Designing a minibinder against a Bacteroidota four helix bundle protein

The target is a four helix bundle protein from Bacteroidota: MKQVFDLEERMANYSALVLSFCDSIQKTYAGSTIANQLTRSGISVALNYAEAQSAESRKDFVHKMKISLKESRESYMCLRIISKSSLQKSDEMLLNLLKETNELISILVKSIETAKRNLENGNK

The starting design, and first baseline, is a 70-residue minibinder: SEEERKRKRKKFRNKISFYSEIADLLRKKLKKGGHSPSTAAQLRKLLNRAQRLRAEVIEKRRKFEEEEKK

Structure prediction before any mutation:
């Protein structure tokens, strides 16, 4: 059985990984700047996703899921910038986050497309 | 039905637990220290948002429980 709470748990684990990874970034001006941005965007993925699950309408759900997707893409870009620089201490955490962020983006895109189809077919 | 009500109570619990977990992660990071003022402010904003969302679910649960008494 595919469990909905698995994705909520997955989002919480993602948030923990983001925070741990940001601790490993060099404390230069550039490192602190990108770590602060990644912290904001990475945690916002989880918060917007959770808020979408409490949405009062299909339109509201799509809106909040789109925000989560936007934050996921921002997080992915931050991770790519870090990957192309010398701002990190751990390649394993970076690789795990790149992979997980990309998977979360795919999930969010599919969820949004399904919800938009339902709106076009007259569902609320 | 009784099963639908049990399922909804479980959903409230899971949401409250989720926001509590996010808040705990943020509190731990704030407690570790070593943050610039702007980083600490950002972490506090995220913590405040998680706490507000948690409080909103608690209030929805309270309203749901009031409806059950009718």
């Amino acid at each position: 059985m595919k469990q909905v709470f698995d994705l909520e748990e997955r989002m919480a684990n993602y948030s923990a990984l983001v925070l741990s990874f940001c601790d490993s970034i060099q404390k230069t001006y550039a490192g602190s700047t990108i770590a602060n941005q990644l912290t904001r965007s990475g945690i916002s993925v989880a918060l917007n996703y959770a808020e979408a699950q409490s949405a009062e309408s299909r339109k509201d759900f799509v809106h909040k899921m789109k925000i989560s997707l936007k934050e996921s893409r921002e997080s992915y870009m931050c991770l790519r910038i870090i990957s192309k620089s010398s701002l990190q201490k751990s390649d394993e955490m970076l690789l795990n986050l790149l992979k997980e962020t990309n998977e979360l983006i795919s999930i969010l895109v599919k969820s949004i497309e399904t919800a938009k189809r339902n709106l076009e077919n007259g569902n609320k | 039905s009784e099963e639908e009500r049990k399922r909804k109570r479980k959903k409230f619990r899971n949401k409250i637990s989720f926001y509590s977990e996010i808040a705990d992660l943020l509190r731990k990071k704030l407690k570790k220290g070593g943050h610039s003022p702007s980083t600490a402010a950002q972490l506090r904003k995220l913590l405040n948002r998680a706490q507000r969302l948690r409080a909103e679910v608690i209030e929805k649960r309270r309203k749901f429980e009031e409806e059950e008494k009718k």

Every structure and binding effect described here is computed rather than measured.

How does S38L/V57D change affinity for the target? It is predicted to stay about the same, so neither replacement is kept. On the binder's second helix, Ser38 only grazes target Asn36, whereas the larger leucine rests against it. Binder Val57 has no lasting contact, while aspartate there hydrogen bonds to target Ser54. Together, these new contacts bring no clear benefit.

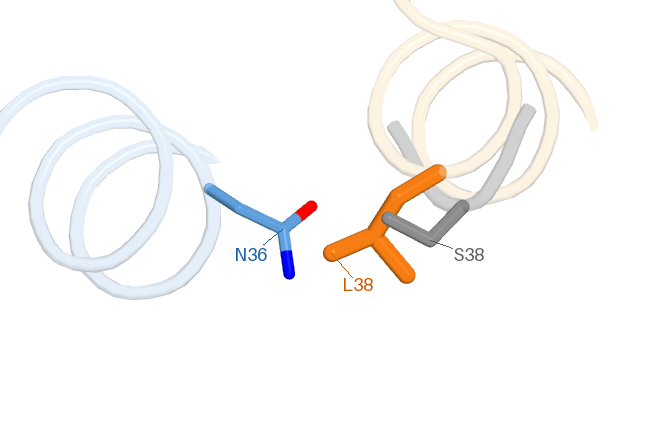
S38L beside target Asn36, with the old side chain gray, the new one orange and target residues blue. Throughout, dashed lines are the polar contacts of just the one model drawn; the text goes by what most predictions agree on, which may be fewer bonds.

Would ordering L43R give me a better binder than I have now? No, the prediction is an equivalent binder, and the baseline stands. Leu43, on the binder's second helix, brushes target Thr39, while arginine forms a salt bridge with target Asp23. Binder Lys32 loses its own bridge to that aspartate, so one charge pair may simply substitute for another.

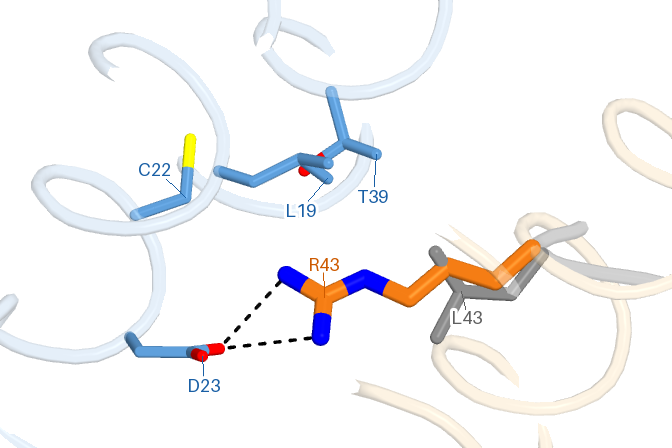
L43R with target Leu19, Cys22, Asp23 and Thr39.

With F18H, is binding tightened or loosened? Loosened, by the look of the model, so Phe18 stays. This ring on the binder's first helix lies against target Glu8, Met11, Ala12, Ala46 and Ala50. With histidine, the binder cannot be placed reliably on the target. A smaller, more polar ring probably suits this largely nonpolar patch poorly.

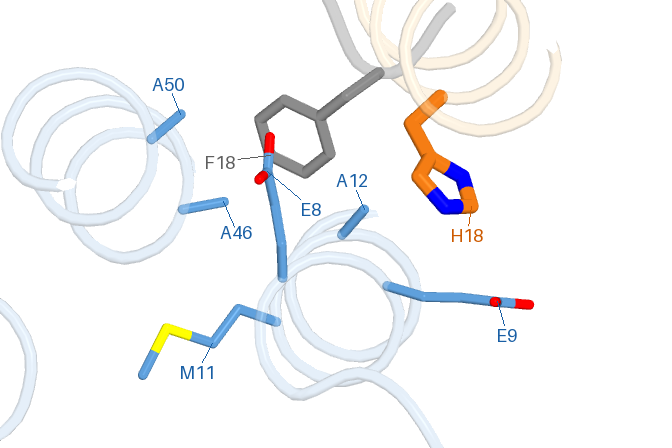
F18H among target Glu8, Met11, Ala12, Ala46 and Ala50.

If the baseline acquires K29A/T39V, which way does binding move? Downward, according to the prediction, and the pair is dropped. Lys29, on the binder's first helix, leans on target Leu19 and pairs with target Asp23, while Thr39, on its second, skims target Asn36. The candidate has no dependable bound structure. Losing lysine's reach and charge is a plausible cause, but the valine may also contribute.

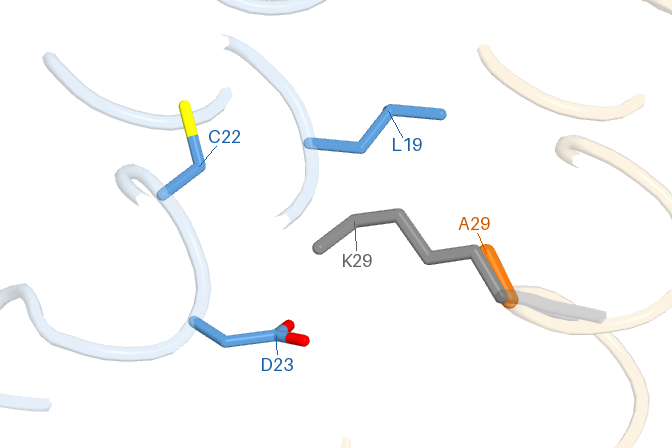
K29A overlaid on the earlier design's pose, near target Leu19, Cys22 and Asp23.

What does E21A do to affinity? It leaves the computed affinity roughly unchanged and is not carried forward. Glu21, on the binder's first helix, sits near the similarly negative target Glu9. Alanine removes that pairing without making a steady contact, and binder Lys15 gains a hydrogen bond to the backbone of target Ala50. The repulsion may cost little to begin with.

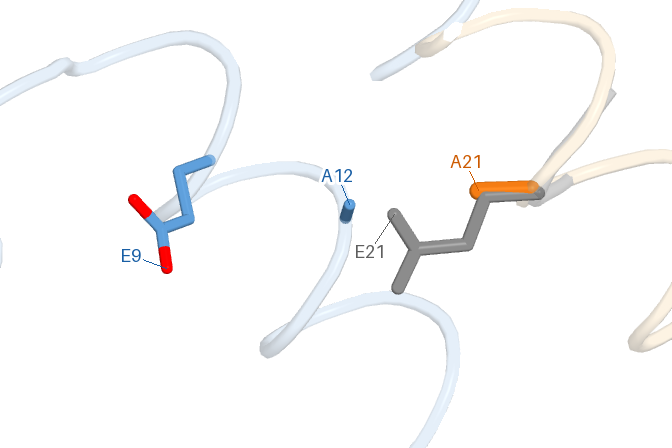
E21A opposite target Glu9 and Ala12.

Would Y19E/L46Y give me a better binder? No, it is expected to be worse, and the baseline holds. Tyr19, on the binder's first helix, covers target Leu47 and Ala50, and Leu46, on its second, meets target Thr39 and Ile43. No convincing bound arrangement emerges after the change. Glutamate brings charge to a nonpolar surface and tyrosine may be too bulky for leucine's place, so either could be responsible.

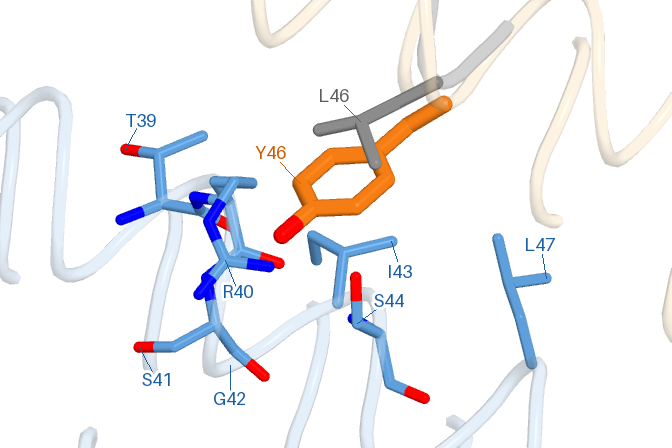
L46Y superimposed on the earlier design's pose, near target Thr39, Arg40, Ile43 and Leu47.

Does F18V tighten or loosen binding? It loosens predicted binding, so the binder keeps Phe18. Valine is nonpolar but probably too short to span the patch around target Met11, Ala12, Ala46 and Ala50, and the candidate's placement is uncertain. Taken with the histidine result, this suggests that the site needs both size and hydrophobic character.

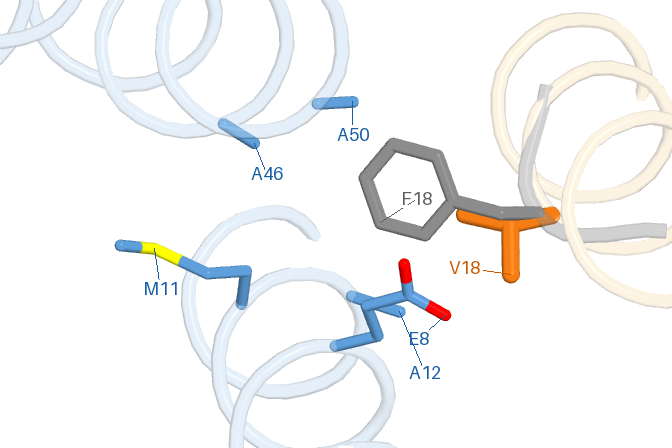
F18V laid over the earlier design's pose, with target Glu8, Met11, Ala12, Ala46 and Ala50.

Suppose the baseline acquires N14R/K15L/L43R/V57D: where does binding go? Far upward in the prediction, and this candidate becomes the baseline. On the binder's first helix, Asn14 has no steady partner, but arginine lies along target Phe5 and Glu8 and forms a salt bridge with the latter. Binder Leu15 trades lysine's hydrogen bond to target Ser54 for packing against target Ala50, Gln53 and Ser54.

Binder Arg43 again takes over target Asp23 from binder Lys32, and binder Asp57 hydrogen bonds to target Ser54. Elsewhere, binder Glu21 settles against target Ala12, while binder Thr39 and Gln42 gain hydrogen bonds to target Asn36. Since L43R and V57D appear in earlier neutral candidates, the first-helix replacements are tempting explanations, but neither is tested alone and the combination may matter.

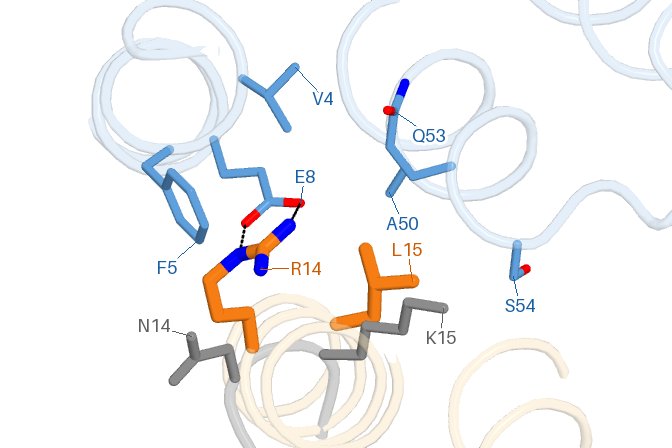
K15L and N14R with target Phe5, Glu8, Ala50, Gln53 and Ser54.

How does L15V/H35A change affinity? It raises the modelled affinity, and both replacements join the baseline. Binder Val15 only lightly touches target Glu8 and the Ala50, Gln53 and Ser54 surface that leucine presses against. In the binder's loop, position 35 grazes target Asp23 as either histidine or alanine.

Elsewhere, binder Arg43 gains packing against target Leu19 and a hydrogen bond to its backbone. Binder Gln42 moves its hydrogen bond from the backbone of target Asn36 to the side chain, binder Thr39 loses its bond to that residue, and binder Ile22 leaves target Ala12. These mixed changes do not clearly explain the gain.

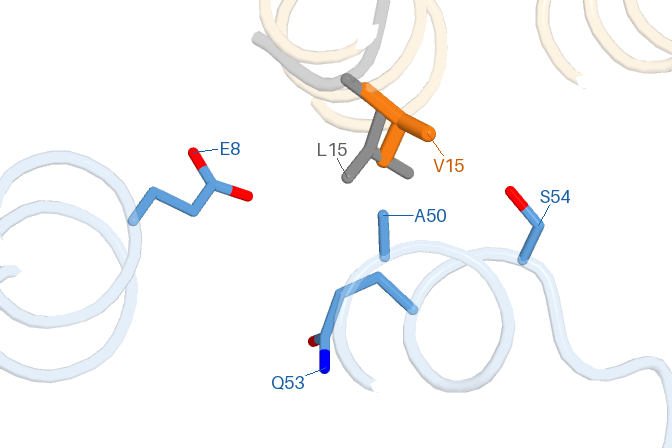
L15V near target Glu8, Ala50, Gln53 and Ser54.

Would ordering S38L on its own now give me a better binder? Yes, a better one is predicted, and the baseline takes it on. Binder Ser38 skims target Ser32 and Asn36, whereas leucine packs against Asn36, and the backbone of binder Gly34 gains a hydrogen bond to target Lys27. The same leucine contact brings no gain alongside V57D in the starting design, so its value seems to depend on the surrounding sequence, perhaps including the altered loop.

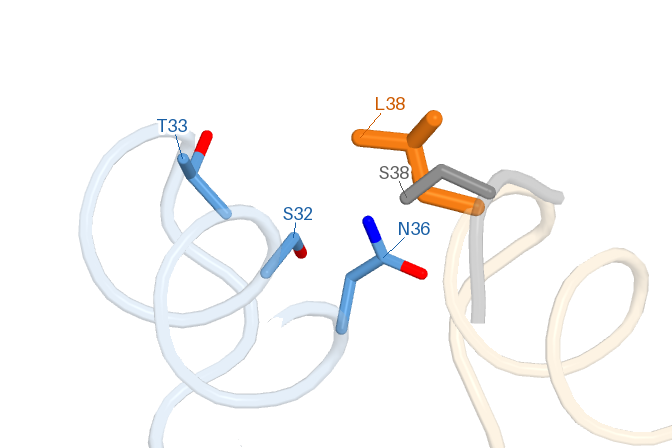
S38L alongside target Ser32, Thr33 and Asn36.

With K11I/I22Y/A35F/R49Q, is binding tightened or loosened? Greatly loosened in the model, so none is kept. In the baseline, first-helix Lys11 brushes target Gln53, and loop residue Ala35 brushes target Asp23 and Lys27. Binder Ile22, also on the first helix, sits against target Ala12 and Leu47. Arg49, on the binder's second helix, engages target Ser44 and Asn48 through hydrogen bonds, Leu47 through packing and Glu51 through a salt bridge. The candidate finds no trustworthy pose. Crowding by the new rings or loss of the arginine network could each account for that.

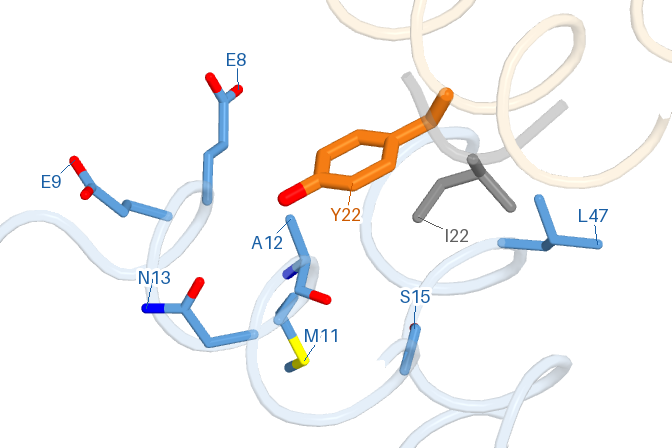
I22Y placed on the earlier design's pose, near target Met11, Ala12, Ser15 and Leu47.

Which direction would binding take with L25A/K29F/Q42F/A50F? Steeply downward, as computed, leaving the baseline in place. On the binder's first helix, Leu25 contacts target Ala16, and Lys29 engages target Leu19, Ser20 and Asp23. On its second, Gln42 lies across target Asn36, Thr39 and Arg40, and Ala50 just reaches target Leu47. No reliable complex is found for the candidate. Phenylalanine cannot supply lysine's polar bonds, alanine offers less packing surface than leucine, and the added rings may crowd the interface, but these effects cannot be separated.

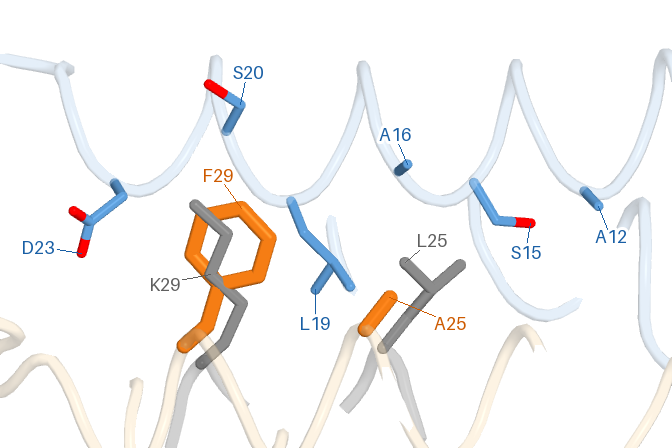
K29F and L25A with target Ala16, Leu19, Ser20 and Asp23.

How does E21R/K31R affect affinity? It is expected to remain about level, so the baseline is unchanged. On the binder's first helix, Glu21 rests on target Ala12, whereas arginine forms a salt bridge with target Glu9. Binder position 31 has no steady contact either way, and binder Gly34 loses its bond to target Lys27. As with E21A, changing the charge facing target Glu9 appears to offer little.

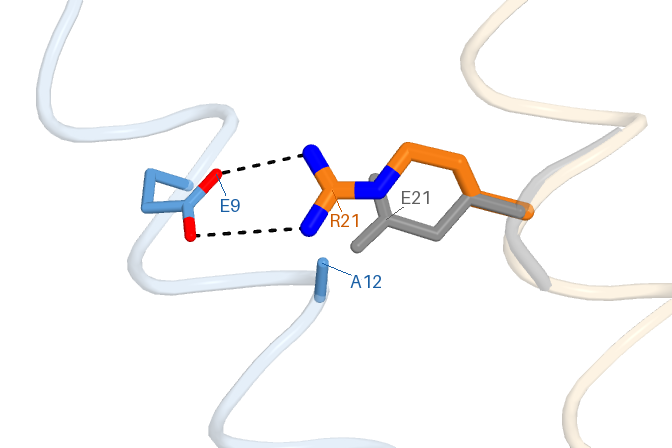
E21R facing target Glu9 and Ala12.

Would I get a better binder by ordering Y19N? No, a far worse one is predicted, and Tyr19 stays. This binder residue covers target Leu47 and Ala50 and hydrogen bonds to the backbone of target Glu51. With asparagine, the binding position is no longer well defined. The short polar side chain probably can neither cover that surface nor reach the backbone, consistent with the earlier candidate containing Y19E.

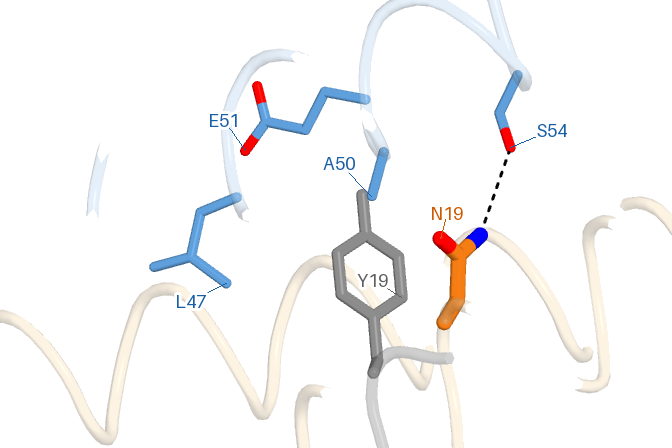
Y19N beside target Leu47, Ala50, Glu51 and Ser54.

Is binding tighter or looser with T39D/L46D? Much looser, by the model's account, and both second-helix replacements are discarded. Binder Asp39 touches target Asn36 but lacks threonine's hydrogen bond to its backbone. Binder Asp46 still meets target Ile43 but loses leucine's contact with target Thr39. Binder Lys29, Gly34 and Leu38 also lose contacts with target Ser20, Lys27 and Asn36, respectively. Placing a charge against nonpolar isoleucine is probably costly, although neither replacement is isolated.

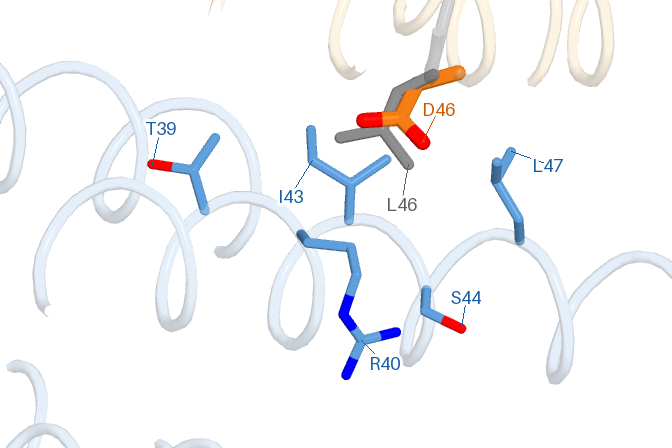
L46D with target Thr39, Arg40, Ile43, Ser44 and Leu47.

If the baseline takes on A23I, where does binding move? Far downward in the prediction, so Ala23 remains. Neither residue at this position on the binder's first helix makes steady contact with the target. Elsewhere, binder Ile22, Leu26 and Lys29 lose contacts with target Leu47, Leu19 and Ser20, respectively, while binder Arg14 gains target Asp6 and binder Leu25 gains target Leu19. The bulkier, branched side chain may disturb the binder's own packing, though the contacts alone do not explain so large a drop.

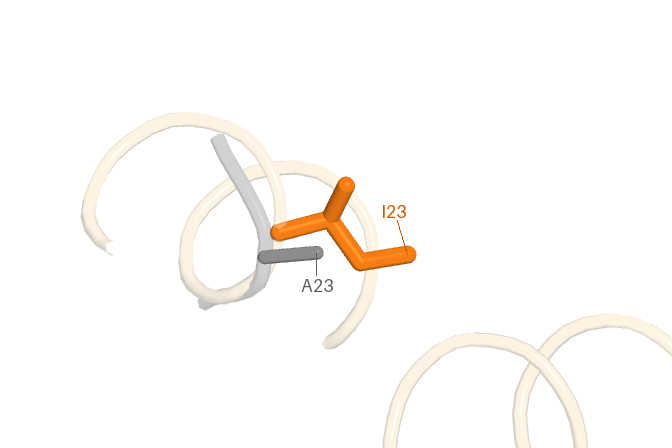
A23I, with no target residue close enough to be drawn.

The best design overall carries N14R/K15V/H35A/S38L/L43R/V57D and is predicted to bind far better than the start, with a confidently modelled interface: SEEERKRKRKKFRRVISFYSEIADLLRKKLKKGGASPLTAAQRRKLLNRAQRLRAEDIEKRRKFEEEEKK

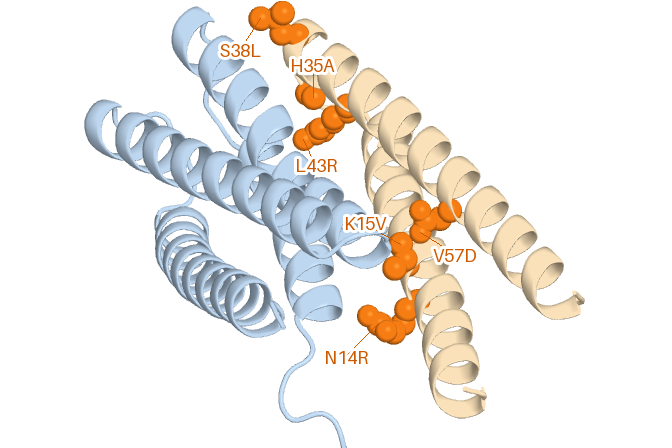
The final complex, with the target pale blue, the binder pale orange and side chains that differ from the start as orange spheres.

What does this target want from a binder? The predictions favor large aromatic side chains on the first helix: Phe18 against target Met11, Ala12, Ala46 and Ala50, and Tyr19 over target Leu47 and Ala50. Single replacements support both. Binder Ile22, Leu25, Leu26 and Leu46 extend this nonpolar face, though their individual roles are less certain, and Leu38 against target Asn36 helps in the improved sequence.

Around that face, the favored design matches the target's acids with long, positive side chains: Arg14 to target Glu8, Lys29 and Arg43 to target Asp23, and Arg49 to target Glu51. It also places Val15 against target Gln53 and Asp57 by target Ser54. Support for these comes from combined replacements, and a new salt bridge alone need not help. The predictions argue against small or more polar residues at binder positions 18 and 19 and against isoleucine in place of Ala23, even though it lies away from the target. More tentatively, they disfavor charge or extra bulk at position 46 and the removal of Lys29 or Arg49.